The target was a DUF4332 domain-containing protein from an unclassified Methanobacterium.

Target sequence: MSRNKKEPIDKLNNIGIKNTLHLFNRVKTPDDRNEVASETGLSNDEIMRLTKFCDLSRVKWMGPIFARLFLESKADTVEKLSESNPEILYEKLVEINNSKGYTKAKFVENDVRLCVNIAKMVPNVIKY

Starting nanobody, numbered sequentially along the chain: QVQLVESGGGVVQTGDSLMLSCTVSGHISSDSIMGWFRQTPRKQREFVAAINRSDDKTIYGNSVKGRFTVSRDNAKNMVYLRMNSLKPEDTAVYFCAVLDYSESYSEYYNPELYWGQGTQVTVSS

This is the structural model for those sequences.
Amino acid sequence: MSRNKKEPIDKLNNIGIKNTLHLFNRVKTPDDRNEVASETGLSNDEIMRLTKFCDLSRVKWMGPIFARLFLESKADTVEKLSESNPEILYEKLVEINNSKGYTKAKFVENDVRLCVNIAKMVPNVIKY
Amino acid sequence: QVQLVESGGGVVQTGDSLMLSCTVSGHISSDSIMGWFRQTPRKQREFVAAINRSDDKTIYGNSVKGRFTVSRDNAKNMVYLRMNSLKPEDTAVYFCAVLDYSESYSEYYNPELYWGQGTQVTVSS
């Protein structure tokens, strides 16, 4: 369990944001995000990280762990992911996972290539 | 509420062609992505092909590119997979899948992922 996620989760719960769907609906625009920051006391950086996680979670076809890996890379939005070079991104994700241990599951370049290609098809609805 | 039913599987010979069909019942949005995956008992589910419901954009897995064609018929709410030049390595259970971005189904911008039950394709050498 993430030691750093409990306090933000409690603050979001206090204003009725109890899951990623609730959060997604509250963070679509900069004004939306400013409002959530004001209501929760979370920093703009914390809200931005949560926004990107919700965005990336819409690329569901390869399972949930890839949203976490992408969030730690430069491909941290659906738009950036869709524009990424899969070979280069794959190498970077292997480095990140070796360093941080987000998953023991093996993944290959074609898994990343699928995510990049699916991201090109996902509706681009978060305004950053 | 959304259900996917595959048909068209069977036993064929190396080099044959086969067309799989998937009927989507229930409402899905024009933004939906429809596709095909396949699985053998010992391996991860492999991506085969996908198509947008709203335009001509298609994606193919590297192992099937040039041999398989994904298409759709929105009026019949169907997605198809035409498989040419079949090989024993294509033997698998083939699954239809839909990633639905429906505004009326769920809270806006939270897509749902639906899977069919699969249809067996067996390619004899």
């Amino acid at each position: 369990m993430s030691r750093n996620k409990k306090e933000p989760i409690d603050k979001l719960n206090n204003i009725g944001i109890k899951n990623t769907l609730h959060l997604f609906n509250r963070v679509k625009t900069p004004d939306d995000r400013n409002e959530v920051a004001s209501e929760t006391g979370l920093s703009n950086d914390e809200i931005m990280r949560l926004t990107k996680f919700c965005d990336l979670s819409r690329v569901k076809w390869m399972g949930p762990i890839f949203a976490r890996l992408f969030l730690e890379s430069k491909a941290d939005t659906v738009e950036k992911l869709s524009e990424s070079n899969p070979e280069i991104l794959y190498e970077k994700l292997v480095e990140i996972n070796n360093s941080k241990g987000y998953t023991k599951a093996k993944f290959v370049e074609n898994d990343v290539r699928l995510c990049v290609n699916i991201a090109k098809m996902v509706p681009n609805v978060i305004k950053y | 509420q959304v259900q996917l039913v595959e048909s068209g599987g069977g036993v064929v010979q190396t080099g044959d062609s086969l067309m799989l069909s998937c009927t989507v019942s229930g409402h899905i949005s024009s933004d939906s992505i429809m596709g095909w995956f396949r699985q053998t008992p010992r391996k991860q589910r492999e991506f085969v092909a996908a198509i947008n419901r709203s335009d001509d954009k298609t994606i193919y897995g590297n192992s099937v590119k040039g041999r398989f064609t994904v298409s759709r018929d929105n009026a019949k709410n169907m997605v198809y997979l035409r498989m040419n030049s079949l090989k024993p390595e294509d033997t698998a259970v083939y699954f239809c899948a839909v990633l639905d971005y429906s505004e009326s189904y769920s809270e806006y911008y939270n897509p749902e992922l639906y899977w069919g039950q699969g249809t067996q394709v067996t390619v004899s050498s």

All structures and outcomes here are computer predictions, not lab measurements.

## Candidate 1: K57W and Y101A

Honestly, the K57W/Y101A mutant looked like a big step backward in the prediction. In the starting template, K57 in CDR2 hydrogen-bonded to the backbone of target K120, while Y101 in CDR3 bonded to the backbone of target R58 and lay against V122 and P123. Alanine cannot replace that ring and hydroxyl, but the mutant could not be placed reliably, and either swap could have been responsible.

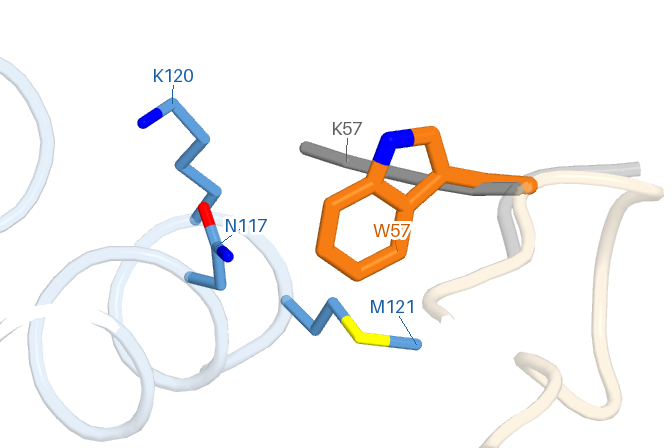
K57W laid onto the earlier pose, with the old side chain gray, the new one orange, and target N117, K120 and M121 blue. The close-ups each come from a single predicted structure, whose polar contacts are dashed; a bond that most other predictions lack is treated as absent in the text.

## Candidate 2: L99V

The L99V variant was predicted to bind the target better. This CDR3 position touched target K60 and W61 with either side chain. Binder A50 gained contact with W61, while binder P111 lost its backbone hydrogen bond to K60. The shorter valine may have let the bulky tryptophan settle closer to the nanobody. This became the template.

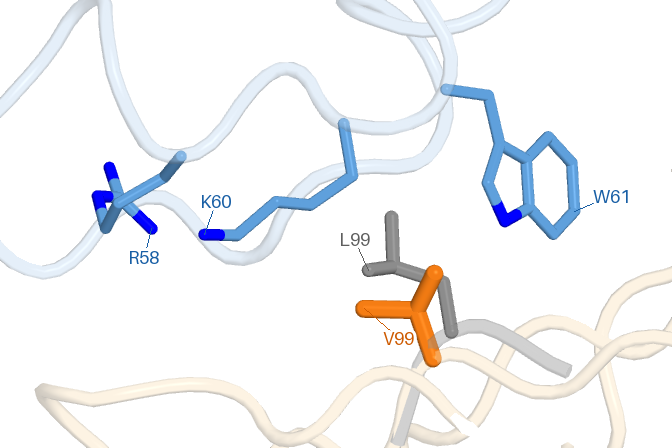
L99V with target R58, K60 and W61.

## Candidate 3: K57A

Applied to the template, K57A strongly disfavored modelled binding. The lysine now only grazed target K120 and M121, yet no dependable pose emerged without it. Such light contacts don't explain so large a loss.

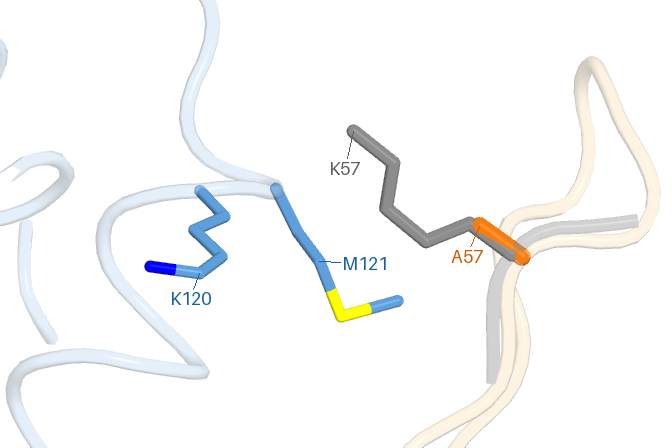
K57A overlaid on the earlier pose, with target K120 and M121.

## Candidate 4: K57A and L113V

Carrying K57A and L113V, the binder was expected to bind far worse than the template. L113 in CDR3 had rested against target W61, and the mutant's placement was uncertain. Since K57A alone had already done badly, this said little about valine at 113.

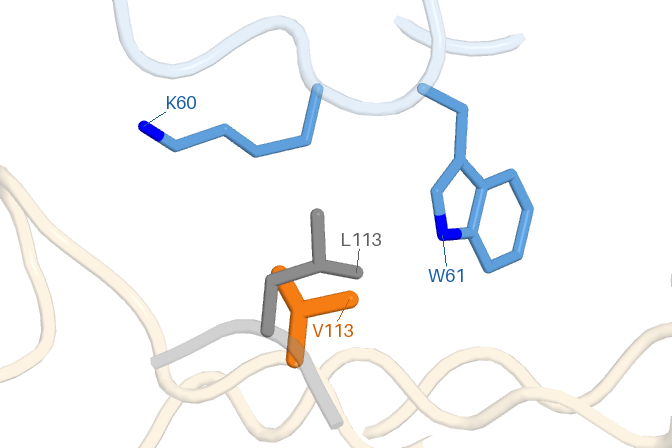
L113V with target K60 and W61.

## Candidate 5: A97L

A97L weakened predicted binding. A97, at the base of CDR3, had touched target W61, whereas leucine found no consistent partner. The pose shifted, and binder V99 lost target K60. Probably the space beside W61 suited a methyl group but could not take a longer branch.

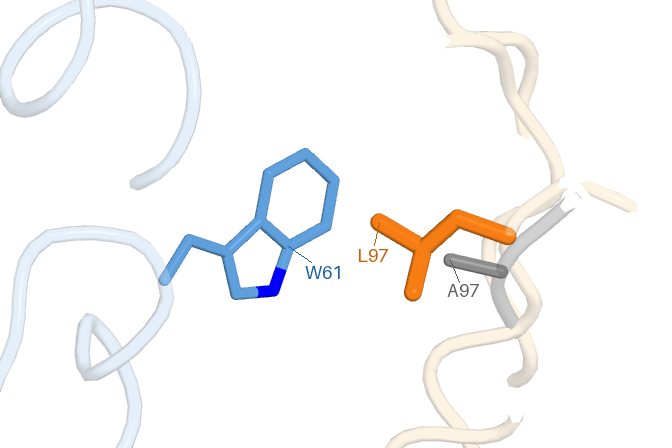
A97L with target W61.

## Candidate 6: I33L and V98Y

The binder was changed by I33L and V98Y, and severe impairment of computed binding followed. I33 in CDR1 had bridged target W61 and M121, while V98 in CDR3 only brushed W61. Altered branching or the added ring may have spoiled that hydrophobic fit, but there was no trustworthy pose to check.

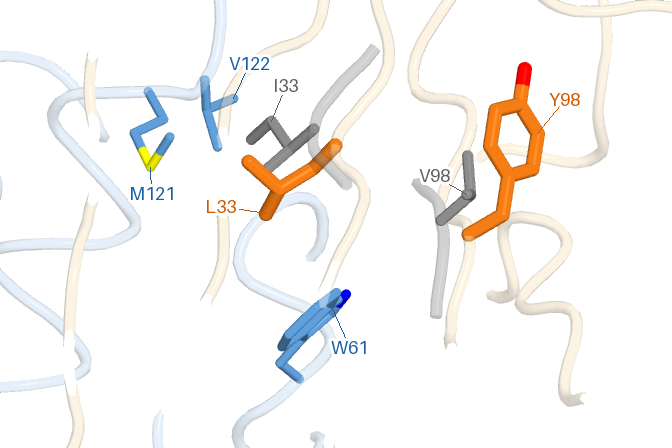
I33L and V98Y with target W61, M121 and V122.

## Candidate 7: G35W

The G35W mutant looked like a step backward for predicted binding. G35 in CDR1 had been just within reach of target W61, and the mutant had no well-defined placement. Replacing a hydrogen with an indole-bearing side chain likely crowded the space that the target's own tryptophan used.

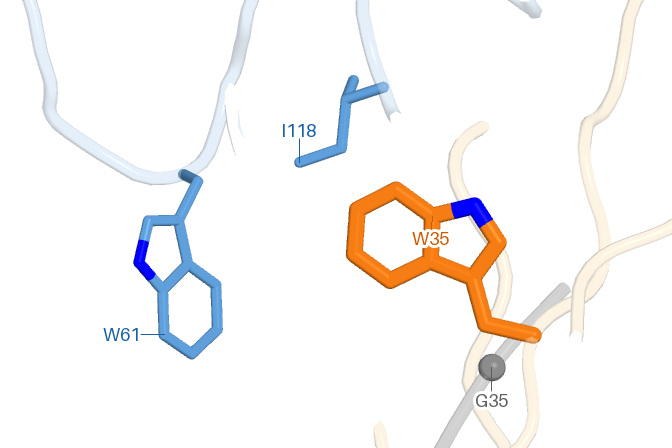
G35W with target W61 and I118.

## Candidate 8: I33V and P111Q

The I33V/P111Q variant was modelled to bind much worse. I33 had contacted target W61 and M121, and P111 in CDR3 had met target R58. Valine offers less hydrophobic surface and glutamine lacks proline's rigidity, so either might explain why no convincing complex emerged.

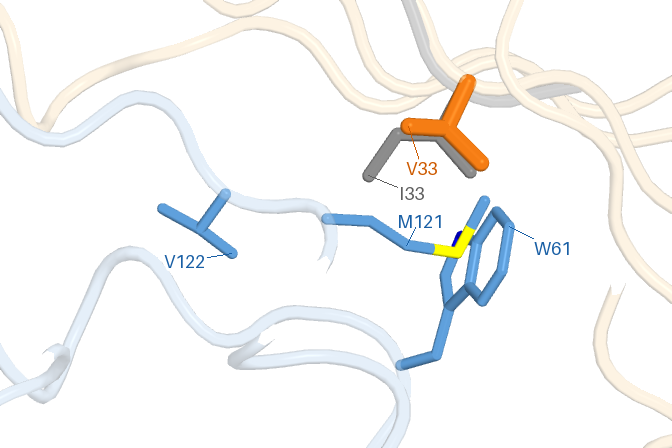
I33V overlaid on the earlier pose, with target W61, M121 and V122.

## Candidate 9: Y101H and Y109N

Applied together, Y101H and Y109N heavily disfavored predicted binding. Y101 had bonded to the backbone of target R58 and covered V122 and P123, while Y109, also in CDR3, lay against target F24 and V125. The pose became uncertain, perhaps because the shorter polar replacements could not cover those nonpolar surfaces.

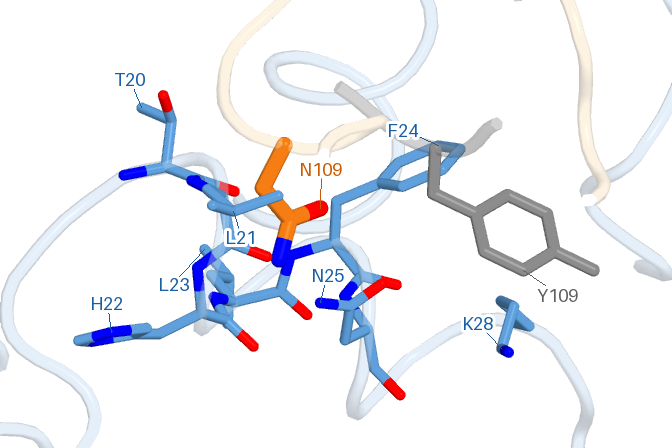
Y109N overlaid on the earlier pose, with target residues including L21, F24 and K28.

## Candidate 10: A50T and Y108E

With A50T and Y108E, the binder was predicted to bind far worse than the template. A50 in CDR2 had touched target W61, whereas Y108 in CDR3 had no lasting target contact. Threonine may have crowded W61, or the tyrosine may have supported its own loop. With no reliable pose, both remained guesses.

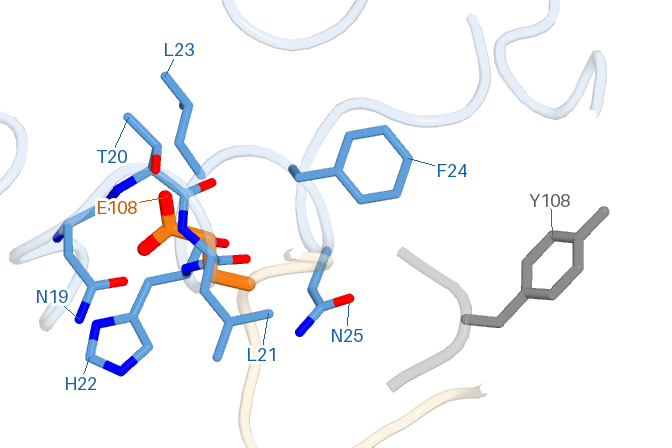
Y108E overlaid on the earlier pose, with target N19 through N25.

## Candidate 11: N52F and Y109W

N52F and Y109W sharply weakened modelled binding. N52 in CDR2 had met target M121, and Y109 had met target F24 and V125. Bigger aromatics might seem suited to such greasy partners, but the mutant found no clear pose, possibly because one or both were too large.

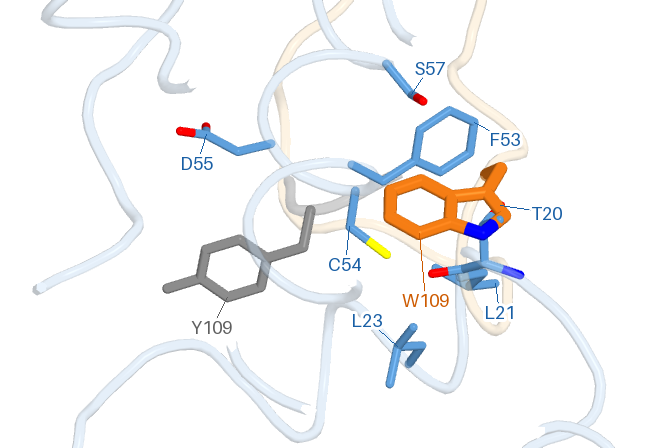
Y109W overlaid on the earlier pose, with target residues including T20, L21 and C54.

## Candidate 12: V99L and Y109P

The swaps were V99L and Y109P, and what followed was a large drop in predicted binding. The first restored the less favored leucine beside target K60 and W61. The second removed the ring touching target F24 and V125 and may also have bent CDR3. The complex could not be modelled with confidence.

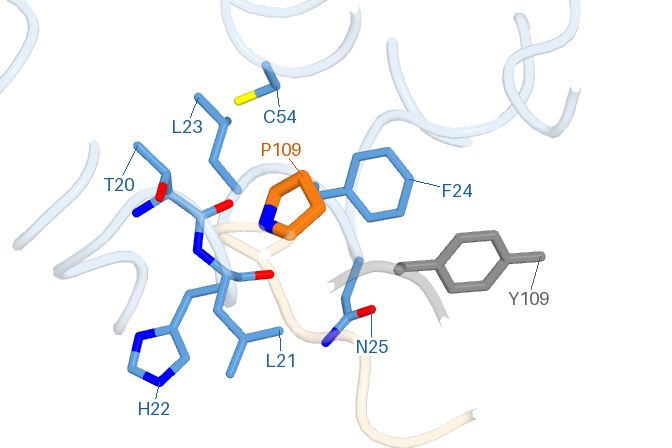
Y109P overlaid on the earlier pose, with target residues including L21, F24 and C54.

## Candidate 13: A50L and L113M

Honestly, the A50L/L113M mutant looked like a setback in the model. Leucine at 50 kept target W61 and also reached I118 and M121, and methionine at 113 still touched W61. However, the pose moved and binder framework residue F47 lost W61. The extra reach apparently did not make up for disturbing that fit.

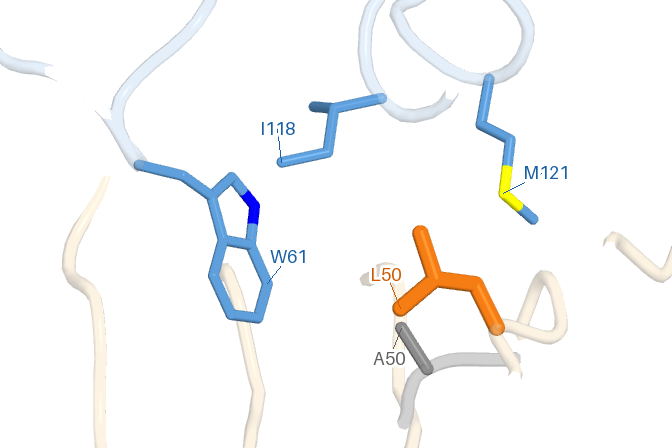
A50L with target W61, I118 and M121.

## Candidate 14: V99P

The V99P variant was expected to bind much worse. Valine had sat against target K60 and W61, and proline left the placement unresolved. Though similar in size, proline lacks a backbone NH and restricts the chain, so it may have distorted the start of CDR3.

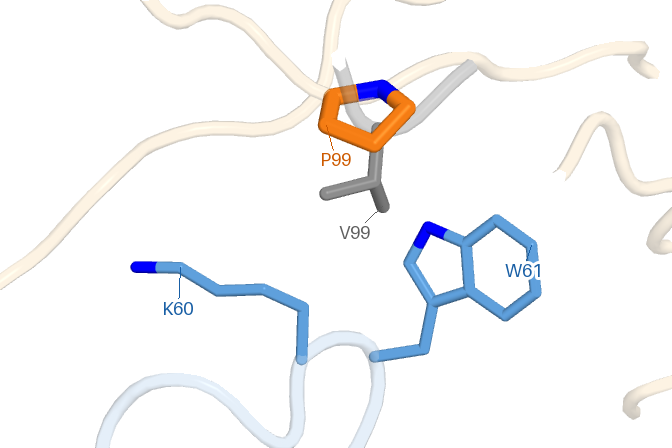
V99P overlaid on the earlier pose, with target K60 and W61.

## Candidate 15: S106E and N110W

Applied to the template, S106E and N110W strongly favored predicted binding. In CDR3, binder N110 had touched only target L21, but tryptophan spread across T20, L21, F24 and R58. Position 106 merely went from skimming target L21 to skimming N25 and K28. Binder Y109 gave up target F24 and gained P123 and a backbone hydrogen bond to R58, while binder L113 moved from target W61 to K60.

A broad indole suits this largely hydrophobic helical patch, although neither swap was tested alone. Both joined L99V in the template.

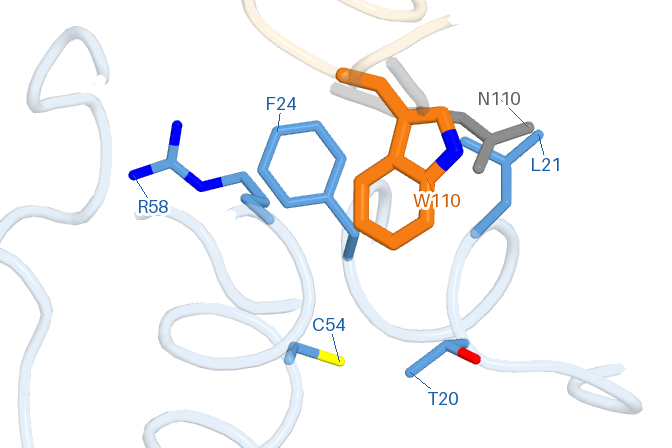
N110W with target T20, L21, F24, C54 and R58.

## Candidate 16: Y108S and W110D

Carrying Y108S and W110D, the binder was computed to bind far worse than the template. Aspartate left the tryptophan's patch and formed a salt bridge with target K60, while position 108 stayed peripheral. In the shifted pose, binder Y109 moved onto target T20, L21 and F24 and lost its bond to R58. Binder I33 and E107 also lost target W61 and L21, respectively. The salt bridge seemed poor compensation.

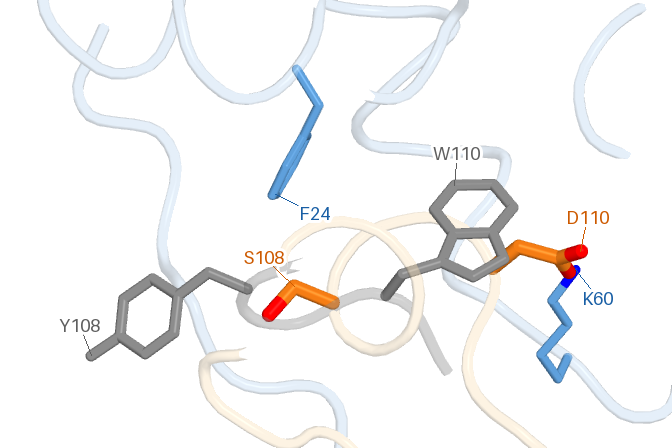
W110D and Y108S with target F24 and K60, the old binder laid onto the new pose.

## Candidate 17: P111Y

P111Y greatly weakened predicted binding. Proline had nestled against target R58 and K60, but tyrosine kept only K60. Binder L113 regained target W61, yet A97 lost it, V99 lost K60, and Y109 lost its backbone bond to R58. Such scattered losses suggested that proline had held CDR3 in shape.

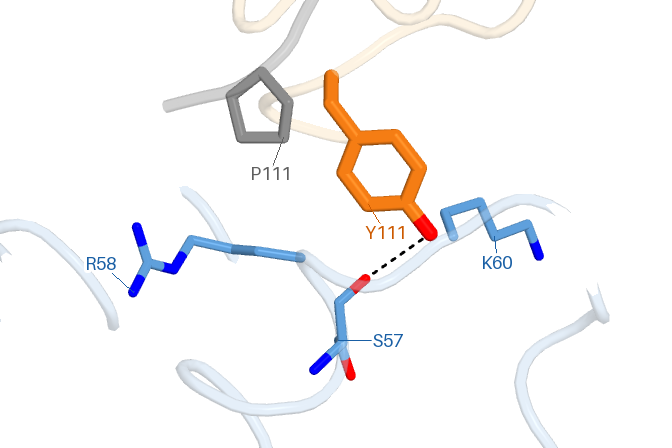
P111Y with target S57, R58 and K60.

## The final design and what the target wants

The best design was candidate 15, which carried L99V, S106E and N110W. It had a confidently modelled interface and was predicted to bind far better than the start.

Final sequence: QVQLVESGGGVVQTGDSLMLSCTVSGHISSDSIMGWFRQTPRKQREFVAAINRSDDKTIYGNSVKGRFTVSRDNAKNMVYLRMNSLKPEDTAVYFCAVVDYSESYEEYYWPELYWGQGTQVTVSS

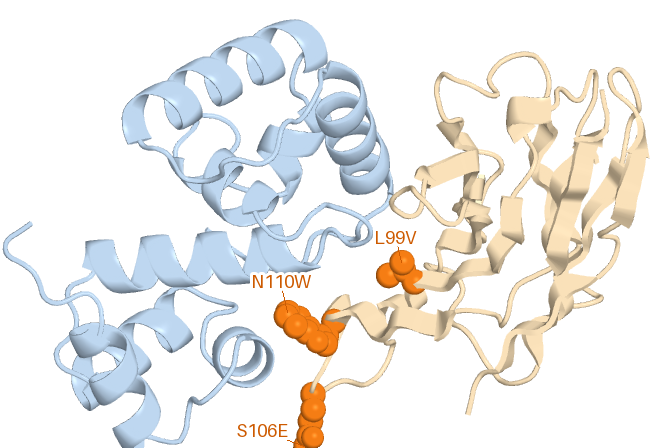
The final complex, with the target pale blue, the binder pale orange, and side chains that differ from the start as orange spheres.

The predictions favored a close hydrophobic fit around target W61, made by binder I33, F37, F47, A97, V99 and W115. Compact residues did best nearby: glycine at 35, alanine at 97, and valine rather than leucine or proline at 99. Binder I59 and N52 covered the target helix around M121.

Along CDR3, they favored a large aromatic at 110 facing target T20, L21, F24 and R58, seen alongside E106, and a rigid proline at 111. Tyrosines at 101 and 109 supplied hydrogen bonds to target R58 and contact with P123, though neither was changed alone. The models argued against adding bulk beside W61, trimming binder K57 to alanine, or giving up broad nonpolar contact for a salt bridge.